The target is a 3-hydroxyacyl-CoA dehydrogenase NAD binding domain-containing protein.

Target sequence: MKPIETVAIIGAGNMGSGIAQKTAQEQFPVQMVDREQQWVERGQKTIATLLGEAVERRIFSKGPNLEEIQNRITGVVGVENVAHEPIL

Starting minibinder sequence: SDDVVRIKVKREGEVVESYPIYAARDNRRALRRRARRIRRELKRNPDNPALQIALSFLEDKLAQ

Predicted structure:
């Protein structure tokens, strides 16, 4: 089975951002996509808040794992801007 | 925002899988229907992470 290059989550609302976060926690690169910048930004902020709360409640140290999780998530505005079909 | 959530999986720059997993207007019957379809697909592809993640979210939603 060929390795997964990226997972695109179309929809950056509450469910979409939660799915994007879980996918990034499973160590997959993620594109979180919505039609408008405000929805993508809200989804990214939601993820950052949830990860920050996990660190504060967590009995483990602040770790680079959370920053690495966030870094796997790329916000994309416009479904047409999701990474391309194969190059000819 | 949450009108329709789809998961697309890309391998080597190609979209190889695409699943609609949630729509904001879905009632519980629709969510159960989506979960059943995803469980069926997982029988064919048991190690598919996109389907496992989608099913986990649908089951959590149905448990609320």
């Amino acid at each position: 089975m060929k390795p997964i290059e990226t997972v695109a989550i179309i929809g950056a609302g509450n469910m979409g951002s939660g799915i994007a976060q879980k996918t990034a926690q499973e160590q997959f690169p993620v594109q979180m996509v919505d039609r408008e910048q405000q929805w993508v930004e809200r989804g990214q902020k939601t993820i950052a808040t949830l990860l920050g709360e996990a660190v504060e409640r967590r009995i483990f140290s602040k770790g680079p794992n959370l920053e690495e999780i966030q870094n796997r998530i790329t916000g994309v505005v416009g479904v047409e801007n999701v990474a391309h079909e194969p190059i000819l | 925002s949450d009108d329709v959530v789809r998961i697309k999986v890309k391998r080597e720059g190609e979209v190889v899988e695409s699943y609609p997993i949630y729509a904001a207007r879905d009632n519980r019957r629709a969510l159960r229907r989506r979960a059943r379809r995803i469980r069926r697909e997982l029988k064919r592809n048991p190690d598919n992470p996109a389907l496992q993640i989608a099913l986990s979210f649908l089951e959590d939603k149905l448990a609320q």

The structures and binding effects are all predictions rather than measurements, and may be mistaken.

The first design makes F57W in the binder's second helix, where the phenylalanine rests against target M15, G18, I19 and K22. Predicted binding is essentially unchanged, so the starting sequence remains the baseline. The tryptophan touches only target M15 and I19, while binder S56 and D60 make polar contacts with target K22. These gains and losses may cancel.

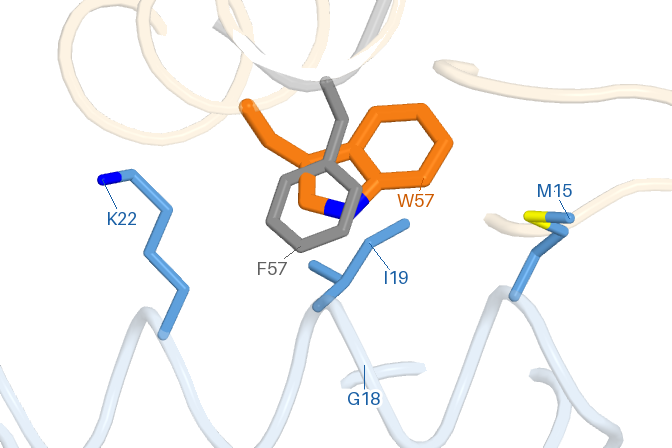
F57W beside target M15, G18, I19 and K22, with the old side chain gray, the new one orange and target residues blue. These views use one predicted model apiece and draw its polar contacts as dashes; the text counts only contacts that most of the models share.

Next come K8V and E12G. On the first strand, binder K8 pairs its backbone with target A8 and touches I10; binder E12, in the following loop, forms a salt bridge with target K2 and a backbone hydrogen bond to E5. The modelled interaction gets stronger, and this becomes the baseline. Valine keeps the pairing, glycine nearly leaves the interface, and binder V5 reaches target I19. Valine's preference for strands or glycine's ease in turns could be responsible.

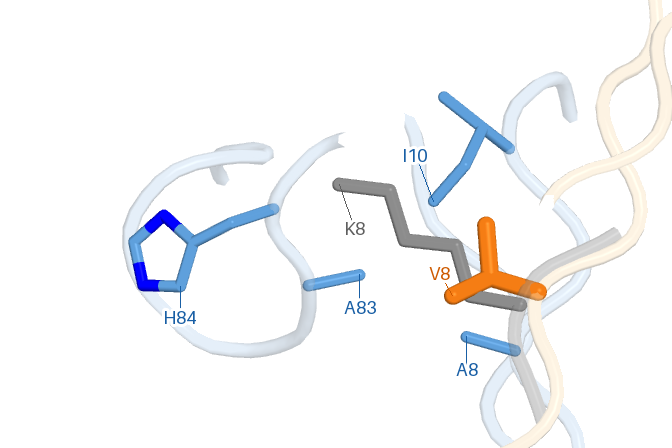
K8V with target A8, I10, A83 and H84.

V15M replaces a second-strand valine that lies against target A83 and H84. The predicted effect is negative, and the valine stays. Methionine finds no lasting partner, which suggests that a short, branched side chain fits this spot better.

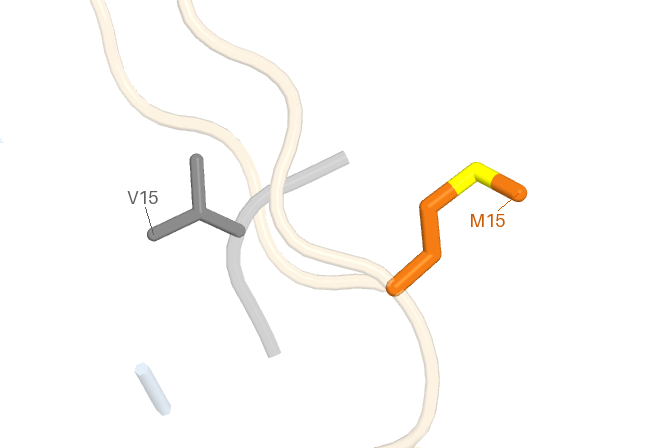
V15M, with the old binder laid onto the new pose.

V8W and S18E alter the valine paired with target A8 and a second-strand serine that hydrogen-bonds to target E85. This design is predicted to bind worse and is dropped. Tryptophan reaches target I10, V79 and V82, but the serine's bond is gone. Glutamate may be repelled by target E85, or the large ring may shift the binder.

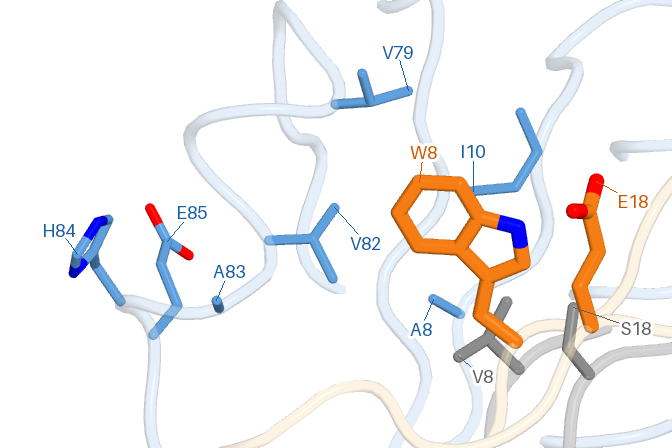
V8W and S18E near target A8, I10, V79, V82 and E85.

Further along the first strand are V9I and R11F. Both original residues touch target I4, and the arginine also meets target M1 and hydrogen-bonds to the backbone of K2. The pair is predicted to diminish binding, so the baseline stands. The binder can no longer be placed reliably, leaving no contacts to interpret.

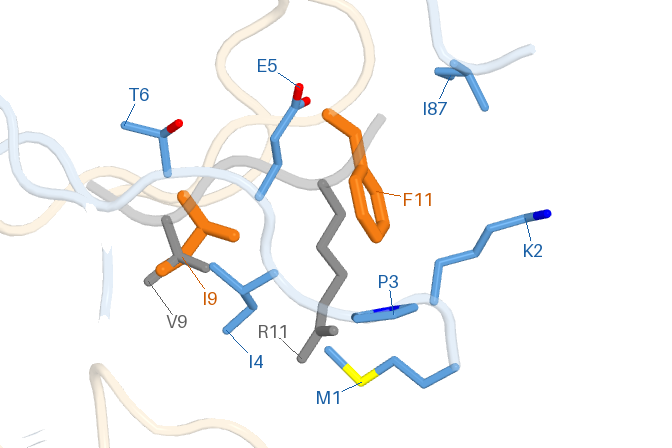
V9I and R11F with target M1 through T6 and I87.

K10F changes a first-strand lysine that pairs with the backbone of target E5 and T6 and hydrogen-bonds to that of V82. The predicted effect is positive, and the mutation joins the baseline. Phenylalanine keeps the pairing with target T6 and settles against T6, V82 and H84. Covering this patch with a ring is probably worth more than the polar contacts given up.

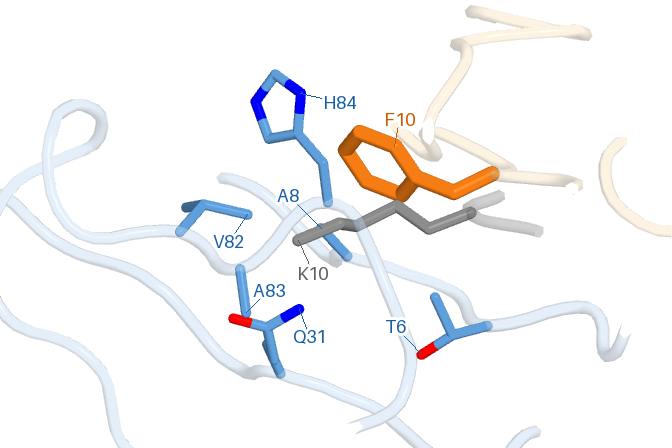
K10F among target T6, A8, V82 and H84.

V8L lengthens a residue whose contact is its backbone pairing with target A8. The modelled interaction gets weaker, and valine is retained. Leucine preserves the pairing and even adds packing against target A8 and I10, so lost contacts are not the explanation. A β-branched valine may simply hold the strand in shape better.

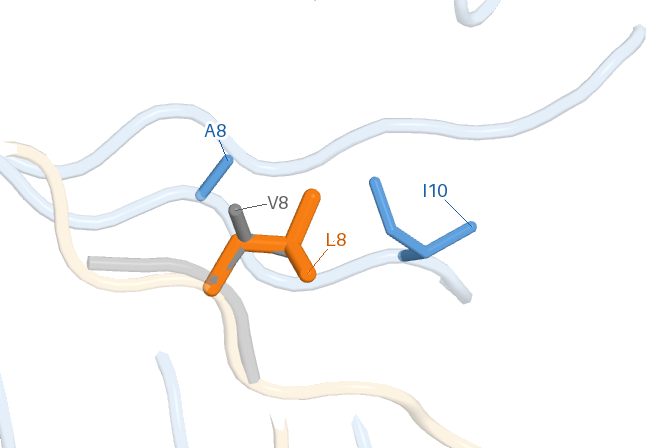
V8L next to target A8 and I10.

V5L and F57Y both face a target helix, where the first-strand valine touches M15, G16 and I19, and the phenylalanine M15, G18 and I19. Together they are predicted to diminish binding, and neither is kept. Tyrosine has the same partners as before, while leucine loses target G16. Leucine may sit less snugly, though a cost from the tyrosine hydroxyl is also possible.

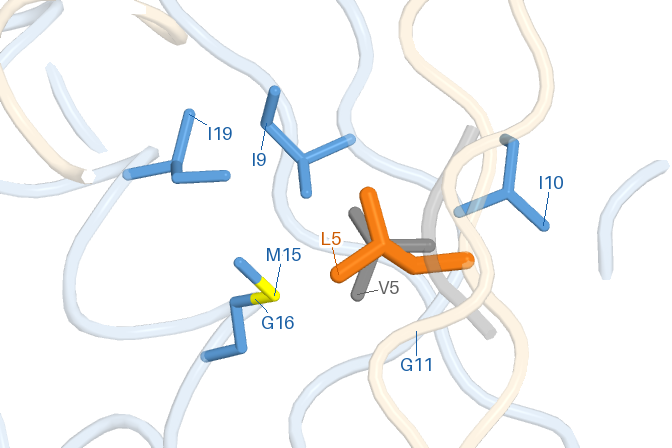
V5L facing target M15, G16 and I19.

G13D adds a side chain to a binder loop glycine that only grazes target H84 and E85. The design is predicted to bind worse, leaving the baseline as it is. Aspartate does make contact with target H84, but it may restrict the turn or bring negative charge too close to target E85.

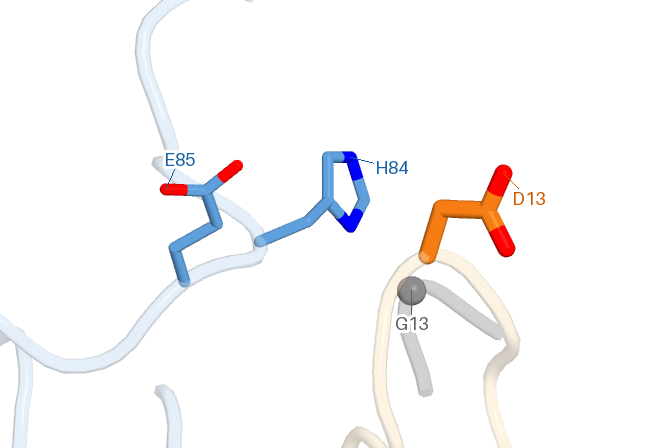
G13D beside target H84 and E85.

I7V and V8F fall in the middle of the first strand, where the isoleucine lies against target I9 and I19 and the valine pairs with target A8. The modelled interaction gets much weaker, and both are discarded. No dependable bound arrangement emerges. Trimming one hydrophobic side chain while enlarging its neighbour could upset the strand pairing, but that is conjecture.

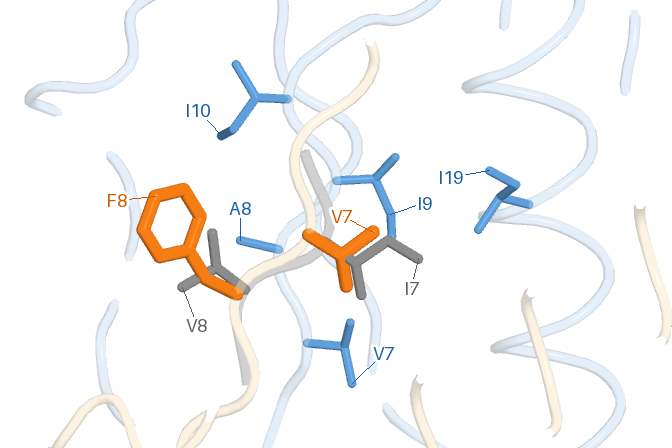
I7V and V8F with target V7 through I10 and I19.

V5E and I21K put charges on the first and second strands. Both old side chains touch target M15 and I19, and the valine also meets G16. The predicted effect is strongly negative, and the baseline holds. Glutamate now pairs with and rests on target I10, while lysine has no consistent partner. Both positions leave the helix, probably because its hydrophobic face offers nothing to offset burying a charge.

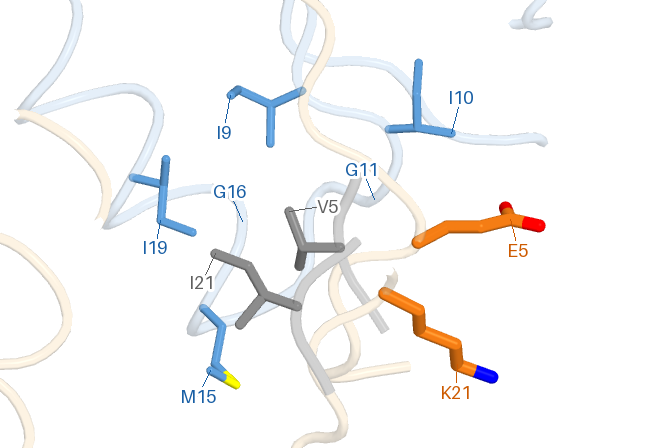
V5E and I21K near target I10, M15, G16 and I19.

Y22E replaces a second-strand tyrosine that has no persistent contact with the target in the baseline. It is predicted to boost binding and is carried forward. Glutamate does not engage the target either, although binder F10 now reaches target A8. The contacts explain little here, and the effect may be indirect.

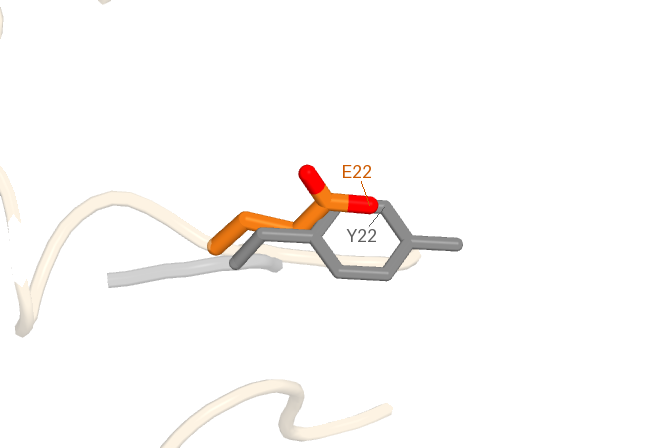
Y22E, with no target residue near enough to draw.

D2H and F10K change an aspartate that brushes target G13 and N14, and the phenylalanine that pairs with target T6 and covers A8, V82 and H84. The modelled interaction weakens, so neither is adopted. Histidine makes no stable contact, lysine pairs through its backbone but lacks the ring's packing, and binder R11 loses its salt bridge with target E5. This fits the earlier preference for phenylalanine, though D2H may contribute.

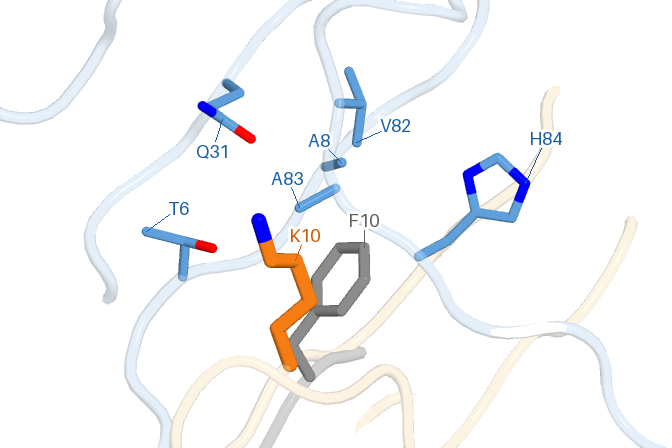
F10K among target T6, A8, V82 and H84.

V5P and V8T replace the valine against target M15, G16 and I19 and the valine paired with target A8. The predicted effect is negative, and both valines remain. The new residues keep those same contacts, so the cause is unclear. Proline may strain the strand, or threonine, though β-branched, may be too polar here.

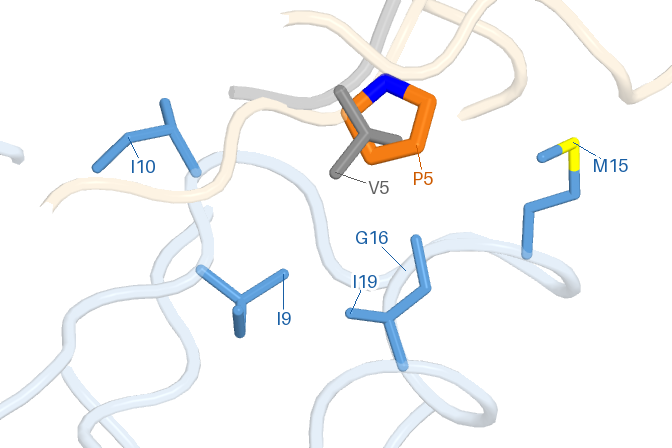
V5P with target I9, I10, M15, G16 and I19.

Back in the second helix, S56G is combined with F57W. The serine hydrogen-bonds to target K22, and the phenylalanine sits on target M15, G18 and I19. This design is predicted to bind better and becomes the baseline. Tryptophan keeps the phenylalanine's partners, while glycine only skims target K22. Since F57W alone was neutral on the starting sequence, the glycine may make room for the larger ring, although the intervening mutations could also matter.

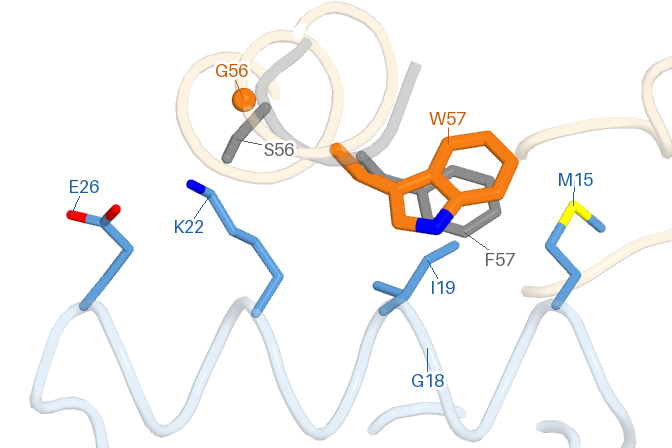
S56G and F57W against target M15, G18, I19, K22 and E26.

I21L and A24V involve an isoleucine now only lightly touching target M15 and I19, and a nearby loop alanine with no regular target contact. The modelled interaction gets stronger, and both enter the baseline. Leucine packs against target I19, valine just reaches target M15, and binder W57 extends to target K22. The pair probably covers the hydrophobic helix face more closely, but their shares cannot be separated.

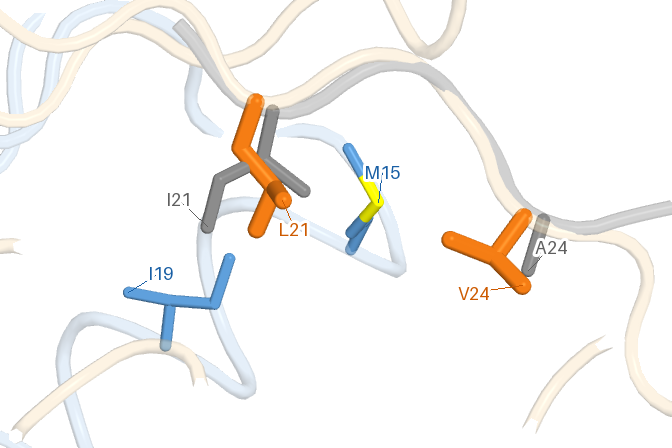
I21L and A24V beside target M15 and I19.

D2P and S18R replace the aspartate at the fringe of target G13 and N14 and a serine that by now has no lasting target partner. They are predicted to diminish binding and are left out. Neither new residue engages the target, while binder L21 gains target M15 and binder I53 gains target V7. These contacts do not account for the decline.

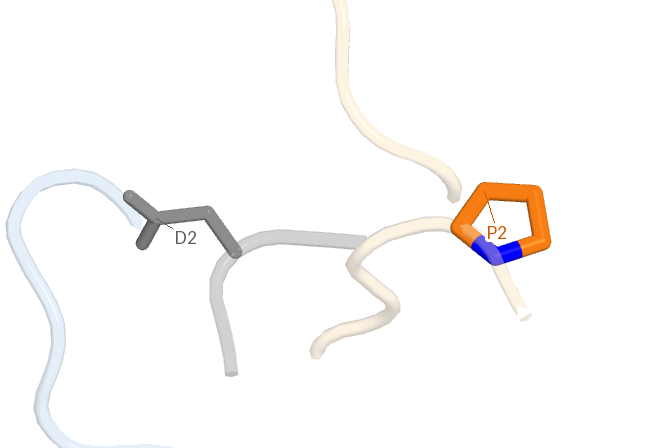
D2P, with the old binder superimposed on the new pose.

The best design overall is the baseline reached with I21L and A24V, which also carries K8V, K10F, E12G, Y22E, S56G and F57W. It is predicted to bind far better than the start, with a confidently modelled interface.

Its sequence: SDDVVRIVVFRGGEVVESYPLEAVRDNRRALRRRARRIRRELKRNPDNPALQIALGWLEDKLAQ

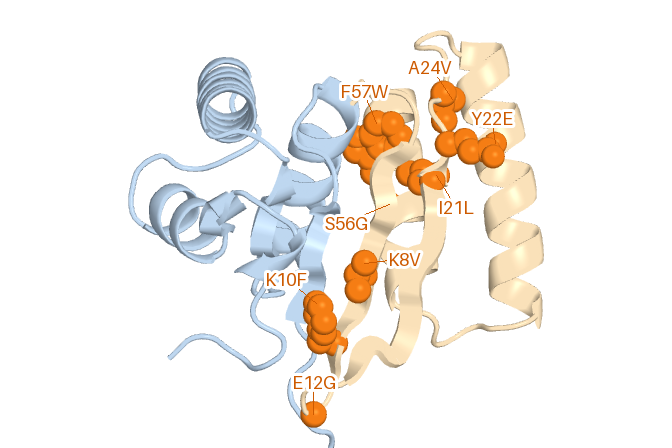
The whole final complex, with the target pale blue, the binder pale orange and side chains that differ from the start as orange spheres.

For this target, the predictions favor a binder that extends its sheet, with binder R6, V8 and F10 pairing with the backbone of target I10, A8 and T6. Valine does best among the residues tried at binder position 8, and position 10 prefers an aromatic ring to lysine, covering target A8, V82 and H84. The other main surface is the target helix bearing M15 and I19, met by hydrophobic binder V5, I7, L21 and W57, the tryptophan being favored in company with G56. Binder I53 continues this packing onto target T23 and F28, and salt bridges join binder R11 to target E5 and binder D60 to target K22.

The predictions disfavor leucine at binder position 8, aspartate at 13 and methionine at 15. Paired mutations also argue against charges facing the hydrophobic helix, aromatics at position 8, and disturbing binder V5, I7, V9 or R11, though individual blame is uncertain there. Added contacts alone do not ensure better predicted binding; side chains that suit the binder's own strand and turns seem to matter as well.